# Fitting a nanobody to the acidic face of acyl carrier protein

The target, acyl carrier protein, presents a surface crowded with aspartate and glutamate, with exposed leucine, valine and methionine among them. A binder has to cover those nonpolar side chains while finding partners for the carboxylates it takes away from water.

Target sequence: MSSSTEKRIKKIISEQLGIKQENIVNTDVFTKDLGADSLDTVELVMALEEEFDTEISDENAEKITTVQEAINYFNNFKN

Starting nanobody (VHH) sequence: QVQLVESGGGLVQAGGSLRLSCTASGYDYIFNIMAWYRQAPGKERELVAAILSSGRSRYADSVKGRFTISRDNTKNTVSLQMDSLKPEDTAVYYCNARYRAPGSRDKDDFWGQGTQVTVSS

Modelled complex:
């Protein structure tokens, strides 16, 4: 079952990486599975910060390597 | 026809400083992100620093605290202040600018020709 956080994150990933939302699997690794380069990851982190109106520390950004990890992180900022 | 022109490279003694500059021309939009990459002989090209149009920036661990990236959105100029230079910083430095049109999934990357930075011990 998809959450609104999951849908919002997948929309951003789709826009940043040019991958259709239906092709994004929650266990995908941004670099290995979705083809993100170093600049893509910088842009993605900052787009997510803007979407969820929060700042991600460098330490936490390094821990977010999969789509599911991003979903888990940003779920902590919703009810 | 977007053109990126780099300047400021050269030869410097270890512990010295250089300031790289890159100006983009041939367009009428603001780049989403501008960055500096570097590539040493026999090494893979690596991201050194990146800066968003908002002014937020991120750095490679190897340069954190020594390098400062900045940009001027009105001139679409990105600069890299490099202090406390080490021989390990010797590389060709490349300016990069990335644009994504509103409502488009496509992105355009533009690259400069590179400028050599050589740090002697």
């Amino acid at each position: 079952m998809s959450s609104s956080t999951e849908k919002r994150i997948k929309k951003i990933i789709s826009e940043q990486l040019g991958i259709k939302q239906e092709n994004i699997v929650n266990t995908d690794v941004f670099t290995k599975d979705l083809g993100a380069d170093s600049l893509d990851t910088v842009e993605l982190v900052m787009a997510l910060e803007e979407e969820f109106d929060t700042e991600i520390s460098d330490e936490n950004a390094e821990k977010i390597t999969t789509v599911q990890e991003a979903i888990n992180y940003f779920n902590n900022f919703k009810n | 026809q977007v053109q990126l022109v780099e300047s400021g490279g050269g030869l410097v003694q270890a512990g010295g400083s250089l300031r790289l500059s890159c100006t983009a021309s041939g367009y009428d939009y603001i780049f989403n992100i501008m960055a500096w990459y570097r590539q040493a002989p026999g090494k893979e090209r690596e991201l050194v620093a990146a800066i968003l149009s908002s002014g937020r920036s991120r750095y490679a661990d190897s340069v954190k605290g020594r390098f400062t990236i900045s940009r001027d959105n009105t001139k679409n100029t990105v600069s890299l202040q490099m202090d406390s230079l080490k021989p390990e910083d010797t590389a060709v430095y490349y300016c990069n600018a990335r644009y994504r049109a509103p409502g488009s999934r496509d992105k355009d990357d533009f690259w400069g020709q590179g400028t050599q930075v050589t740090v002697s011990s």

Numbering is sequential along each chain and follows no antibody scheme. Each reported effect rests on a computed assessment of a predicted structure, and nothing is measured. Every design is built on the best one so far, called the template, and compared with it. All replacements are in the binder.

## I33L

The binder's I33, in CDR1, rests against the target's L39 and E43. With leucine here, predicted affinity rises sharply, and this design becomes the template.

L33 keeps the target's E43 but trades L39 for M46. Leucine branches farther from the backbone than isoleucine, which may suit it to reaching the methionine. Nearby, the binder's S54 gains a hydrogen bond to the target's E50, and its R56 a salt bridge to D53, suggesting that the whole interface settles differently.

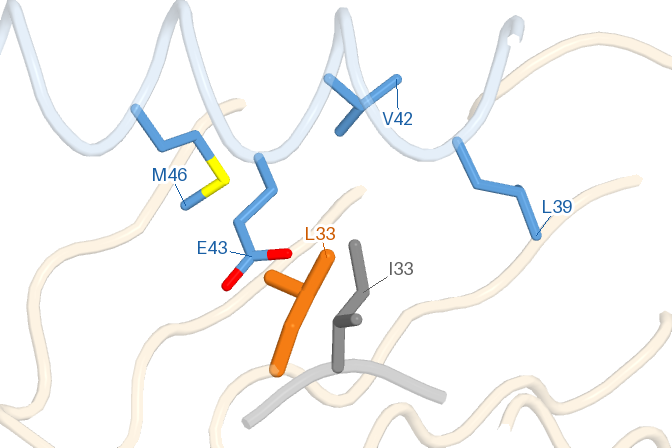
I33L beside the target's L39, V42, E43 and M46, with the old side chain gray, the new one orange and target residues blue. Here and below, any dashes link polar atoms that lie close in one sampled model; the text counts only contacts that most of the models share.

## R56N and R98K

The binder's R56, in CDR2, lies along the target's E49 and E50, bonds to nearby backbone and pairs with D53. Its R98, in CDR3, bridges the target's D37, D40 and E43 and touches L39. Predicted binding after both replacements is far worse than the template's.

N56 makes only a hydrogen bond to the target's E50, while K98 loses D37 and a backbone bond to L39. Both have fewer hydrogen-bond donors than arginine, and either could account for the loss.

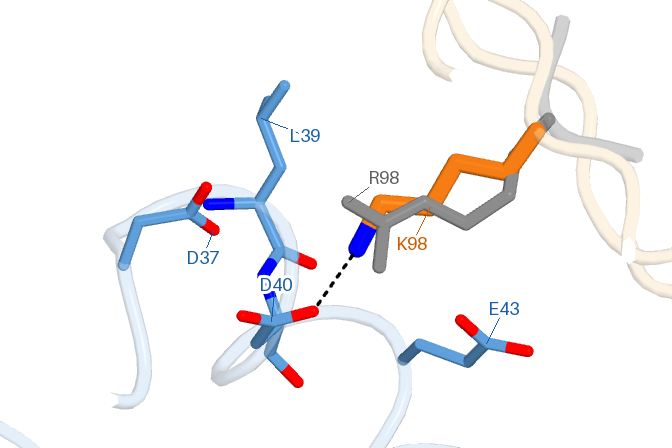
R98K with the target's D37, L39, D40 and E43.

## N32L and I51Y

The binder's N32 grazes the target's E43, and its I51 grazes M46. Evaluated against the target, the double replacement shows a large predicted loss in affinity.

The complex has no reliable modelled arrangement, so contacts cannot explain the result. Position 51 usually points into a nanobody's core, where tyrosine might be too bulky.

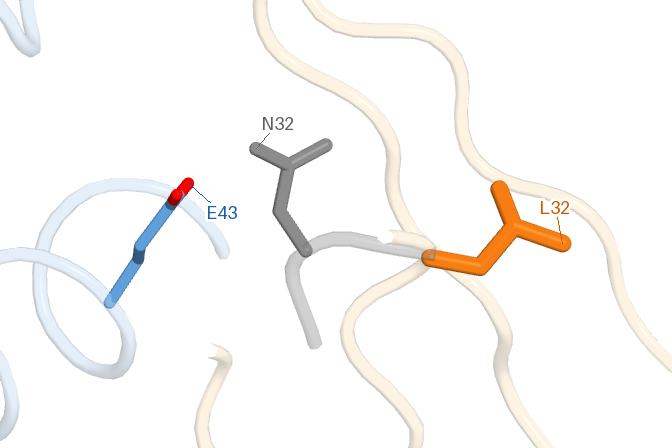
N32L near the target's E43, with the variant laid onto the earlier design's pose.

## P102S

The binder's P102, in CDR3, has no consistent contact with the target. Serine and the template come out about equivalent in predicted binding, so proline stays.

S102 finds no steady partner either, and the loop apparently tolerates losing proline's rigidity.

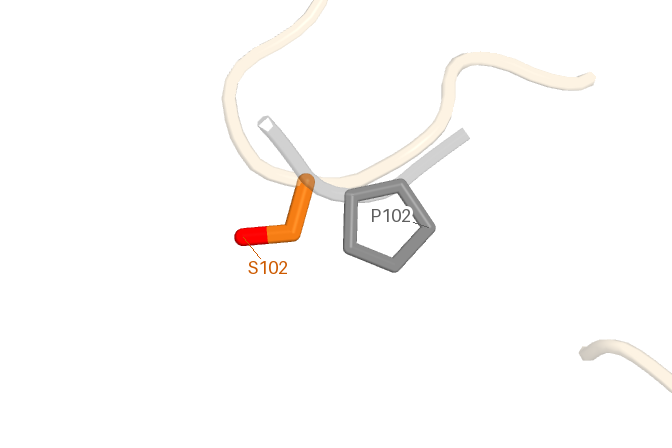
P102S, with no target residue close enough to be drawn.

## L52T and R98F

The binder's L52, in CDR2, covers the target's M46, and its R98 still bridges D37, D40 and E43. These replacements lower predicted affinity steeply.

T52 still reaches the methionine, but F98 merely leans on the target's E43, with no way to hydrogen-bond to the acids. The binder's S54 and R100 also lose their bonds to the target's E50 and E43. Unpartnered carboxylates are a plausible cost, though the smaller threonine may contribute.

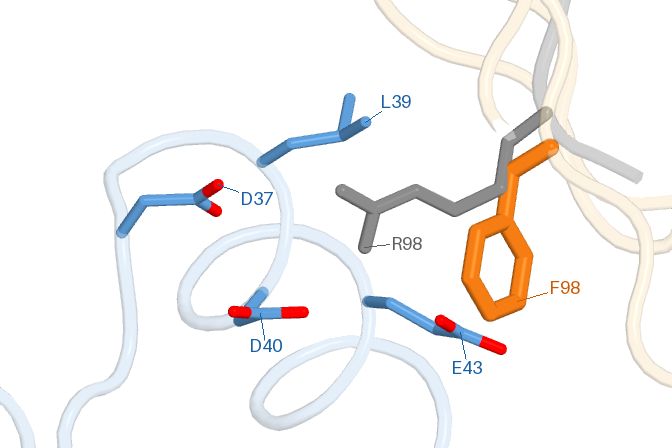
R98F with the target's D37, L39, D40 and E43.

## I51Y and L52M

The binder's I51 sits at the fringe of the target's M46, and its L52 lies directly against it. Binding after this pair is predicted to be much weaker than the template's.

Y51 has no stable target contact, while M52 touches the target's V42 and M46. The binder's L33 and A50 lose M46, and its L47 loses V42. The nonpolar contacts seem to be rearranged unfavorably, and either replacement could be responsible.

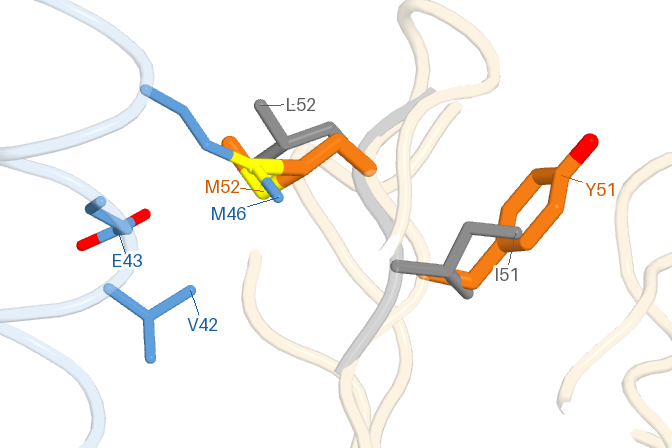
L52M and I51Y near the target's V42, E43 and M46, with the old binder laid onto the new pose.

## S54T and R105F

The binder's S54 hydrogen-bonds to the target's E50, and its R105 rests on G18. The computed result is essentially no change in affinity, and neither replacement is kept.

T54 preserves the hydroxyl and its bond, and F105 rests on the same glycine. Arginine forms no salt bridge here in the template, which may be why its charge seems dispensable.

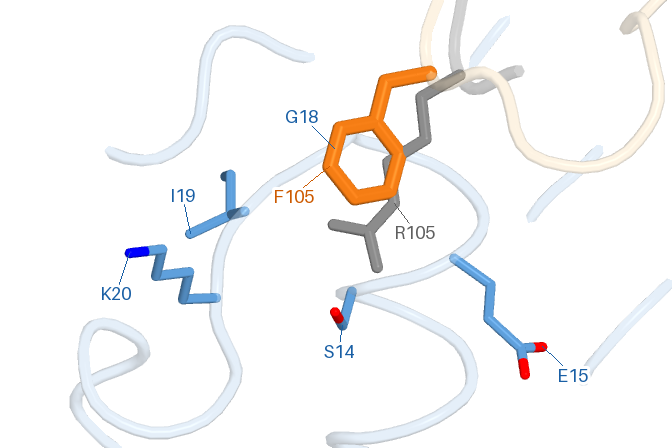
R105F with the target's S14, E15, G18, I19 and K20.

## R98Y and G103Y

The binder's R98 touches the target's L39 and pairs with D37, D40 and E43, while its G103 has no regular partner. Against the template, two tyrosines give better predicted binding, and both are carried forward.

Y98 lies against the target's L39 and hydrogen-bonds to D40, which phenylalanine could not do. Y103 covers the target's S14 and E15 and makes a backbone-to-backbone bond with E15. The binder's K107 takes over the salt bridge to the target's D37. Added surface and this handover probably offset the lost arginine, but neither tyrosine is tested alone.

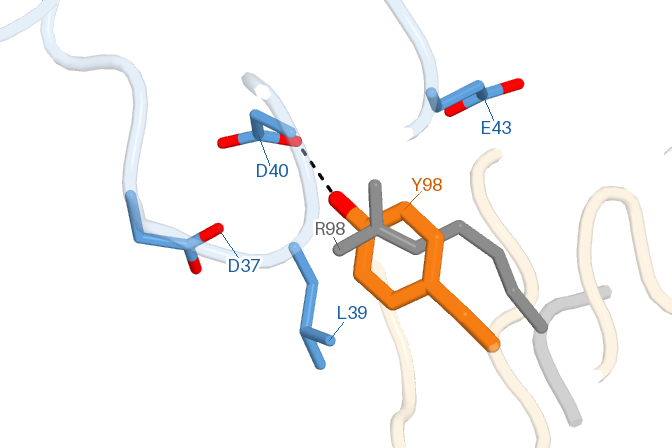
R98Y with the target's D37, L39, D40 and E43.

## N96Y

The binder's N96, at the base of CDR3, only brushes the target's L39. Tyrosine causes a large drop in predicted affinity.

Y96 does sit against that leucine, but the binder's L33 loses the target's M46, its R56 a backbone bond to E49, and its K64 a salt bridge to E55. The ring may gain its local contact by shifting the rest of the binder.

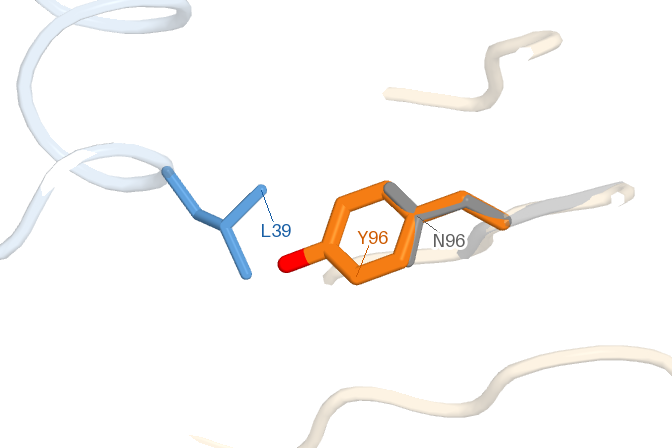
N96Y beside the target's L39.

## R100Y

The binder's R100 bonds to the backbone of the target's E15 and Q16, lies along Q16 and forms a salt bridge with E43. Predicted binding with tyrosine is on par with the template's, and arginine is retained.

Y100 spreads over the same target residues without those bonds. Its broad ring seems to make up for the missing polar interactions.

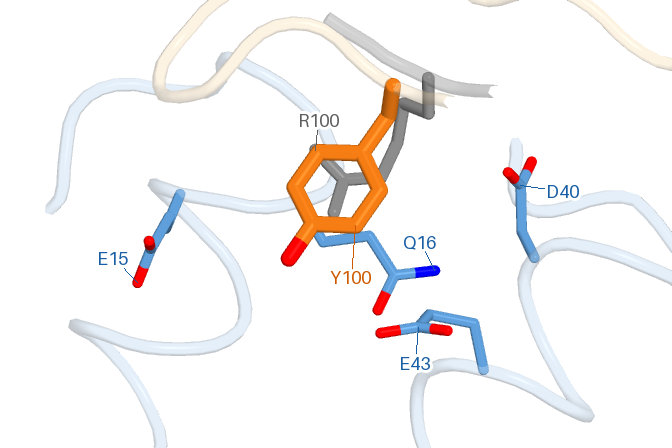
R100Y with the target's E15, Q16, D40 and E43.

## N32Y and R105M

The binder's N32 now hydrogen-bonds to the target's E43, and its R105 skims the loop around L17 and I19. Assessed against the target, these replacements bring a large predicted loss.

Y32 presses on the target's E43 without the bond, and M105 touches G18. Losing asparagine's bond may matter, but the binder's Y98 gains one to the same glutamate, so the contacts hardly explain a fall this large.

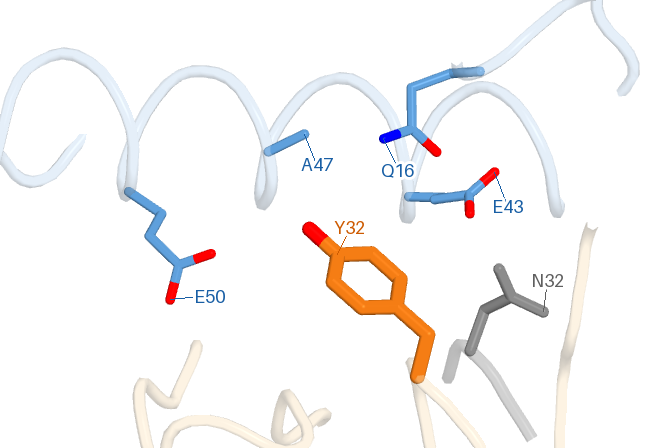
N32Y with the target's Q16, E43, A47 and E50.

## R100K

The binder's R100 links the target's E15 and Q16 backbone to E43. Compared with the template, lysine is predicted to bind less well.

K100 keeps the target's Q16, loses E15 and pairs with D40 in place of E43. Since neutral tyrosine is tolerated, a broad, flat group spanning this patch probably matters more than charge alone.

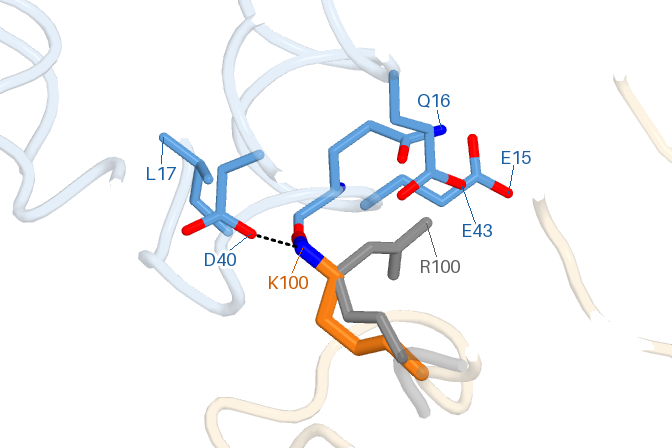
R100K with the target's E15, Q16, L17, D40 and E43.

## R58Y and R100F

The binder's R58 lies over the target's V45 and M46, pairs with E49 and D58, and bonds to the backbone of I56. Its R100 spans the target's E15, Q16 and E43. Predicted affinity falls far below the template's.

No dependable pose emerges to show why. Position 100 has already accepted a ring, so suspicion falls on losing R58, although neither replacement is isolated.

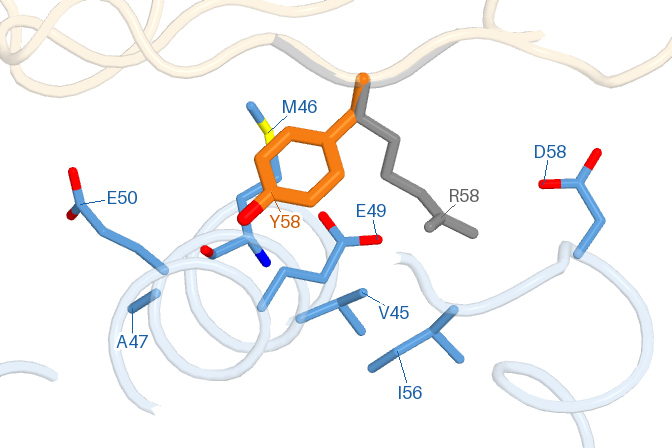
R58Y near the target's V45, M46, E49, I56 and D58, with the variant laid onto the earlier design's pose.

## N32R and R105M

The binder's N32 hydrogen-bonds to the target's E43, while its R105 has only glancing contacts. Binding after these replacements is predicted to be worse than the template's.

R32 pairs with the target's E43 and bonds to Q16, and M105 remains peripheral. Meanwhile the binder's R100 swaps the target's E43 for D40 and loses its bond to E15. The new arginine may simply displace an existing one, though methionine's share is unknown.

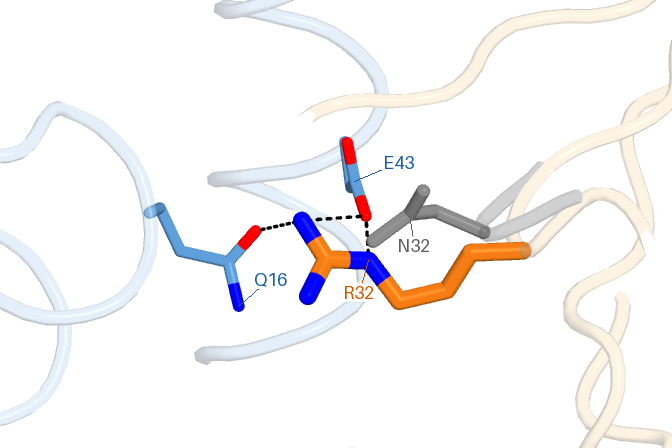
N32R with the target's Q16 and E43.

## N96G and R105S

The binder's N96 is just within reach of the target's L39, and its R105 of the loop around L17. The model indicates a large loss in affinity for this pair.

G96 has no lasting contact, and S105 stays marginal. The binder's D109 comes close to the target's like-charged D37, and its R56 loses a backbone bond to E49. With both tyrosine and glycine at 96 appearing in poor designs, asparagine may help set the shape of CDR3, but serine could contribute here.

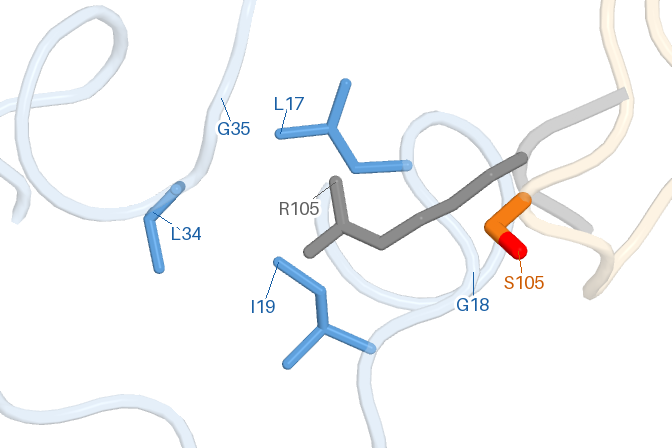
R105S with the target's L17, G18, I19, L34 and G35.

## Y59N and S104L

The binder's Y59 lightly touches the target's D58, and its S104 skirts the stretch from E15 to G18. Set against the template, the design is weaker in predicted binding.

N59 remains at the edge of the target's D58, and L104 only grazes G18. These small contact changes leave the loss unexplained.

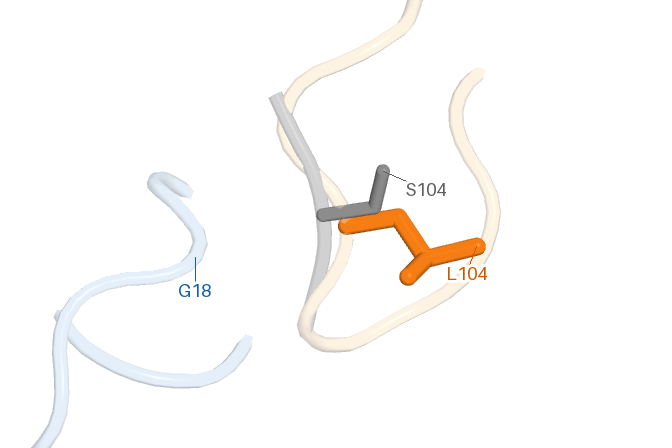
S104L beside the target's G18.

## R56Y and S57V

The binder's R56 runs along the target's E49 and E50, bonds to the backbone of E49 and T54, and pairs with D53. Its S57 has slight contact with the target's M46. Predicted affinity increases, and this design becomes the template.

Y56 covers the target's M46, E49 and E50 and hydrogen-bonds to E49, while V57 still only grazes M46. Tyrosine plausibly extends the nonpolar cover while satisfying an acid, a combination that the shorter N56 does not show. Valine may instead help by favoring the binder's strand conformation, and the two effects cannot be separated.

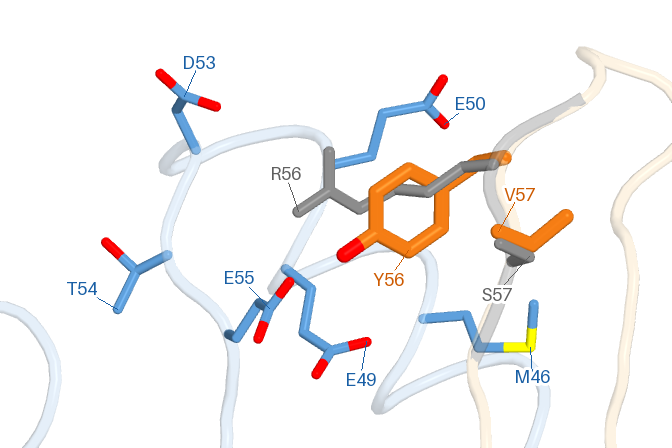
R56Y and S57V near the target's M46, E49, E50, D53, T54 and E55.

## L52Y

The binder's L52 sits against the target's M46. With tyrosine, predicted binding is much worse than the template's.

Y52 keeps the methionine and adds contact with the target's E43, including a backbone hydrogen bond, while the binder's P102 loses contact with the target's E15. The local contacts do not explain the loss. Threonine and methionine at 52 also appear in poor designs, albeit alongside other replacements, so the position may need leucine's particular shape.

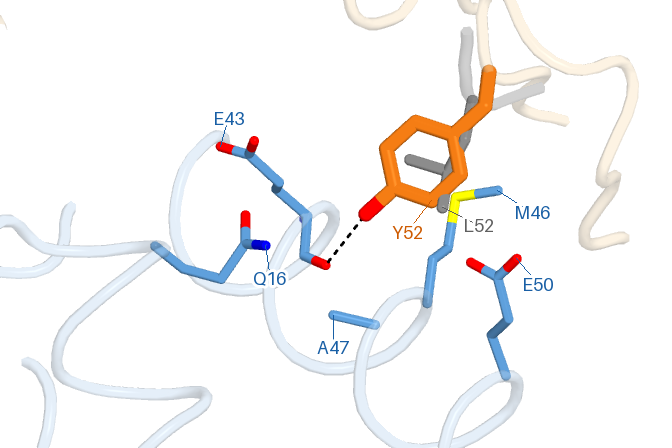
L52Y with the target's Q16, E43, M46, A47 and E50.

## The resulting design

The best design carries I33L, R56Y, S57V, R98Y and G103Y. Its modelled interface is confident, and its predicted binding is far better than the starting nanobody's.

Its sequence: QVQLVESGGGLVQAGGSLRLSCTASGYDYIFNLMAWYRQAPGKERELVAAILSSGYVRYADSVKGRFTISRDNTKNTVSLQMDSLKPEDTAVYYCNAYYRAPYSRDKDDFWGQGTQVTVSS

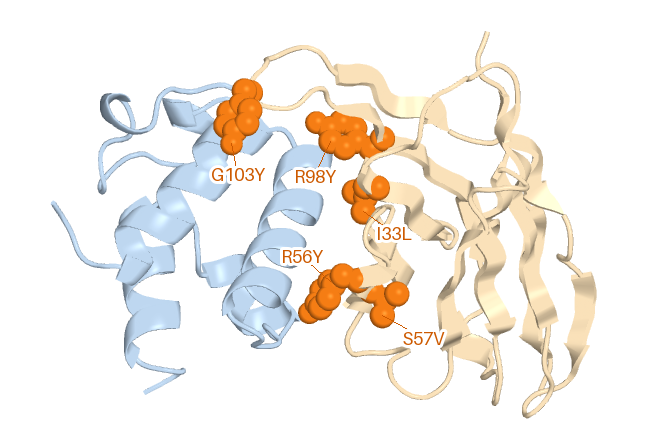
The whole final complex, with the target pale blue, the binder pale orange and the side chains that differ from the start as orange spheres.

## What this target wants from a binder

The predictions favor a closely fitted nonpolar center. The binder's L33, A50 and L52 surround the target's M46, its L33 and L47 cover V42, and its Y37 and Y98 meet L39. Leucine at 33 is the only gain traced to a single replacement.

Where nonpolar surface adjoins an acid, the predictions favor tyrosine, which can cover one and bond to the other, as at binder positions 56 and 98. The binder's Y103 extends the interface to the target's S14 and E15. Evidence for each of these tyrosines comes from paired replacements.

Around this center, the favored design keeps binder R58 for the target's E49 and D58, K64 for E55, K107 for D37 and D40, and a hydroxyl at 54 for E50. Binder position 100 appears to need a broad side chain, either arginine or tyrosine.

The predictions argue against tyrosine at binder positions 52 and 96 and lysine at 100. More tentatively, they discourage disturbing the binder's N32, I51 or R58. An added contact or positive charge is no guarantee of better predicted binding on this acidic face, especially when it displaces an interaction already in place.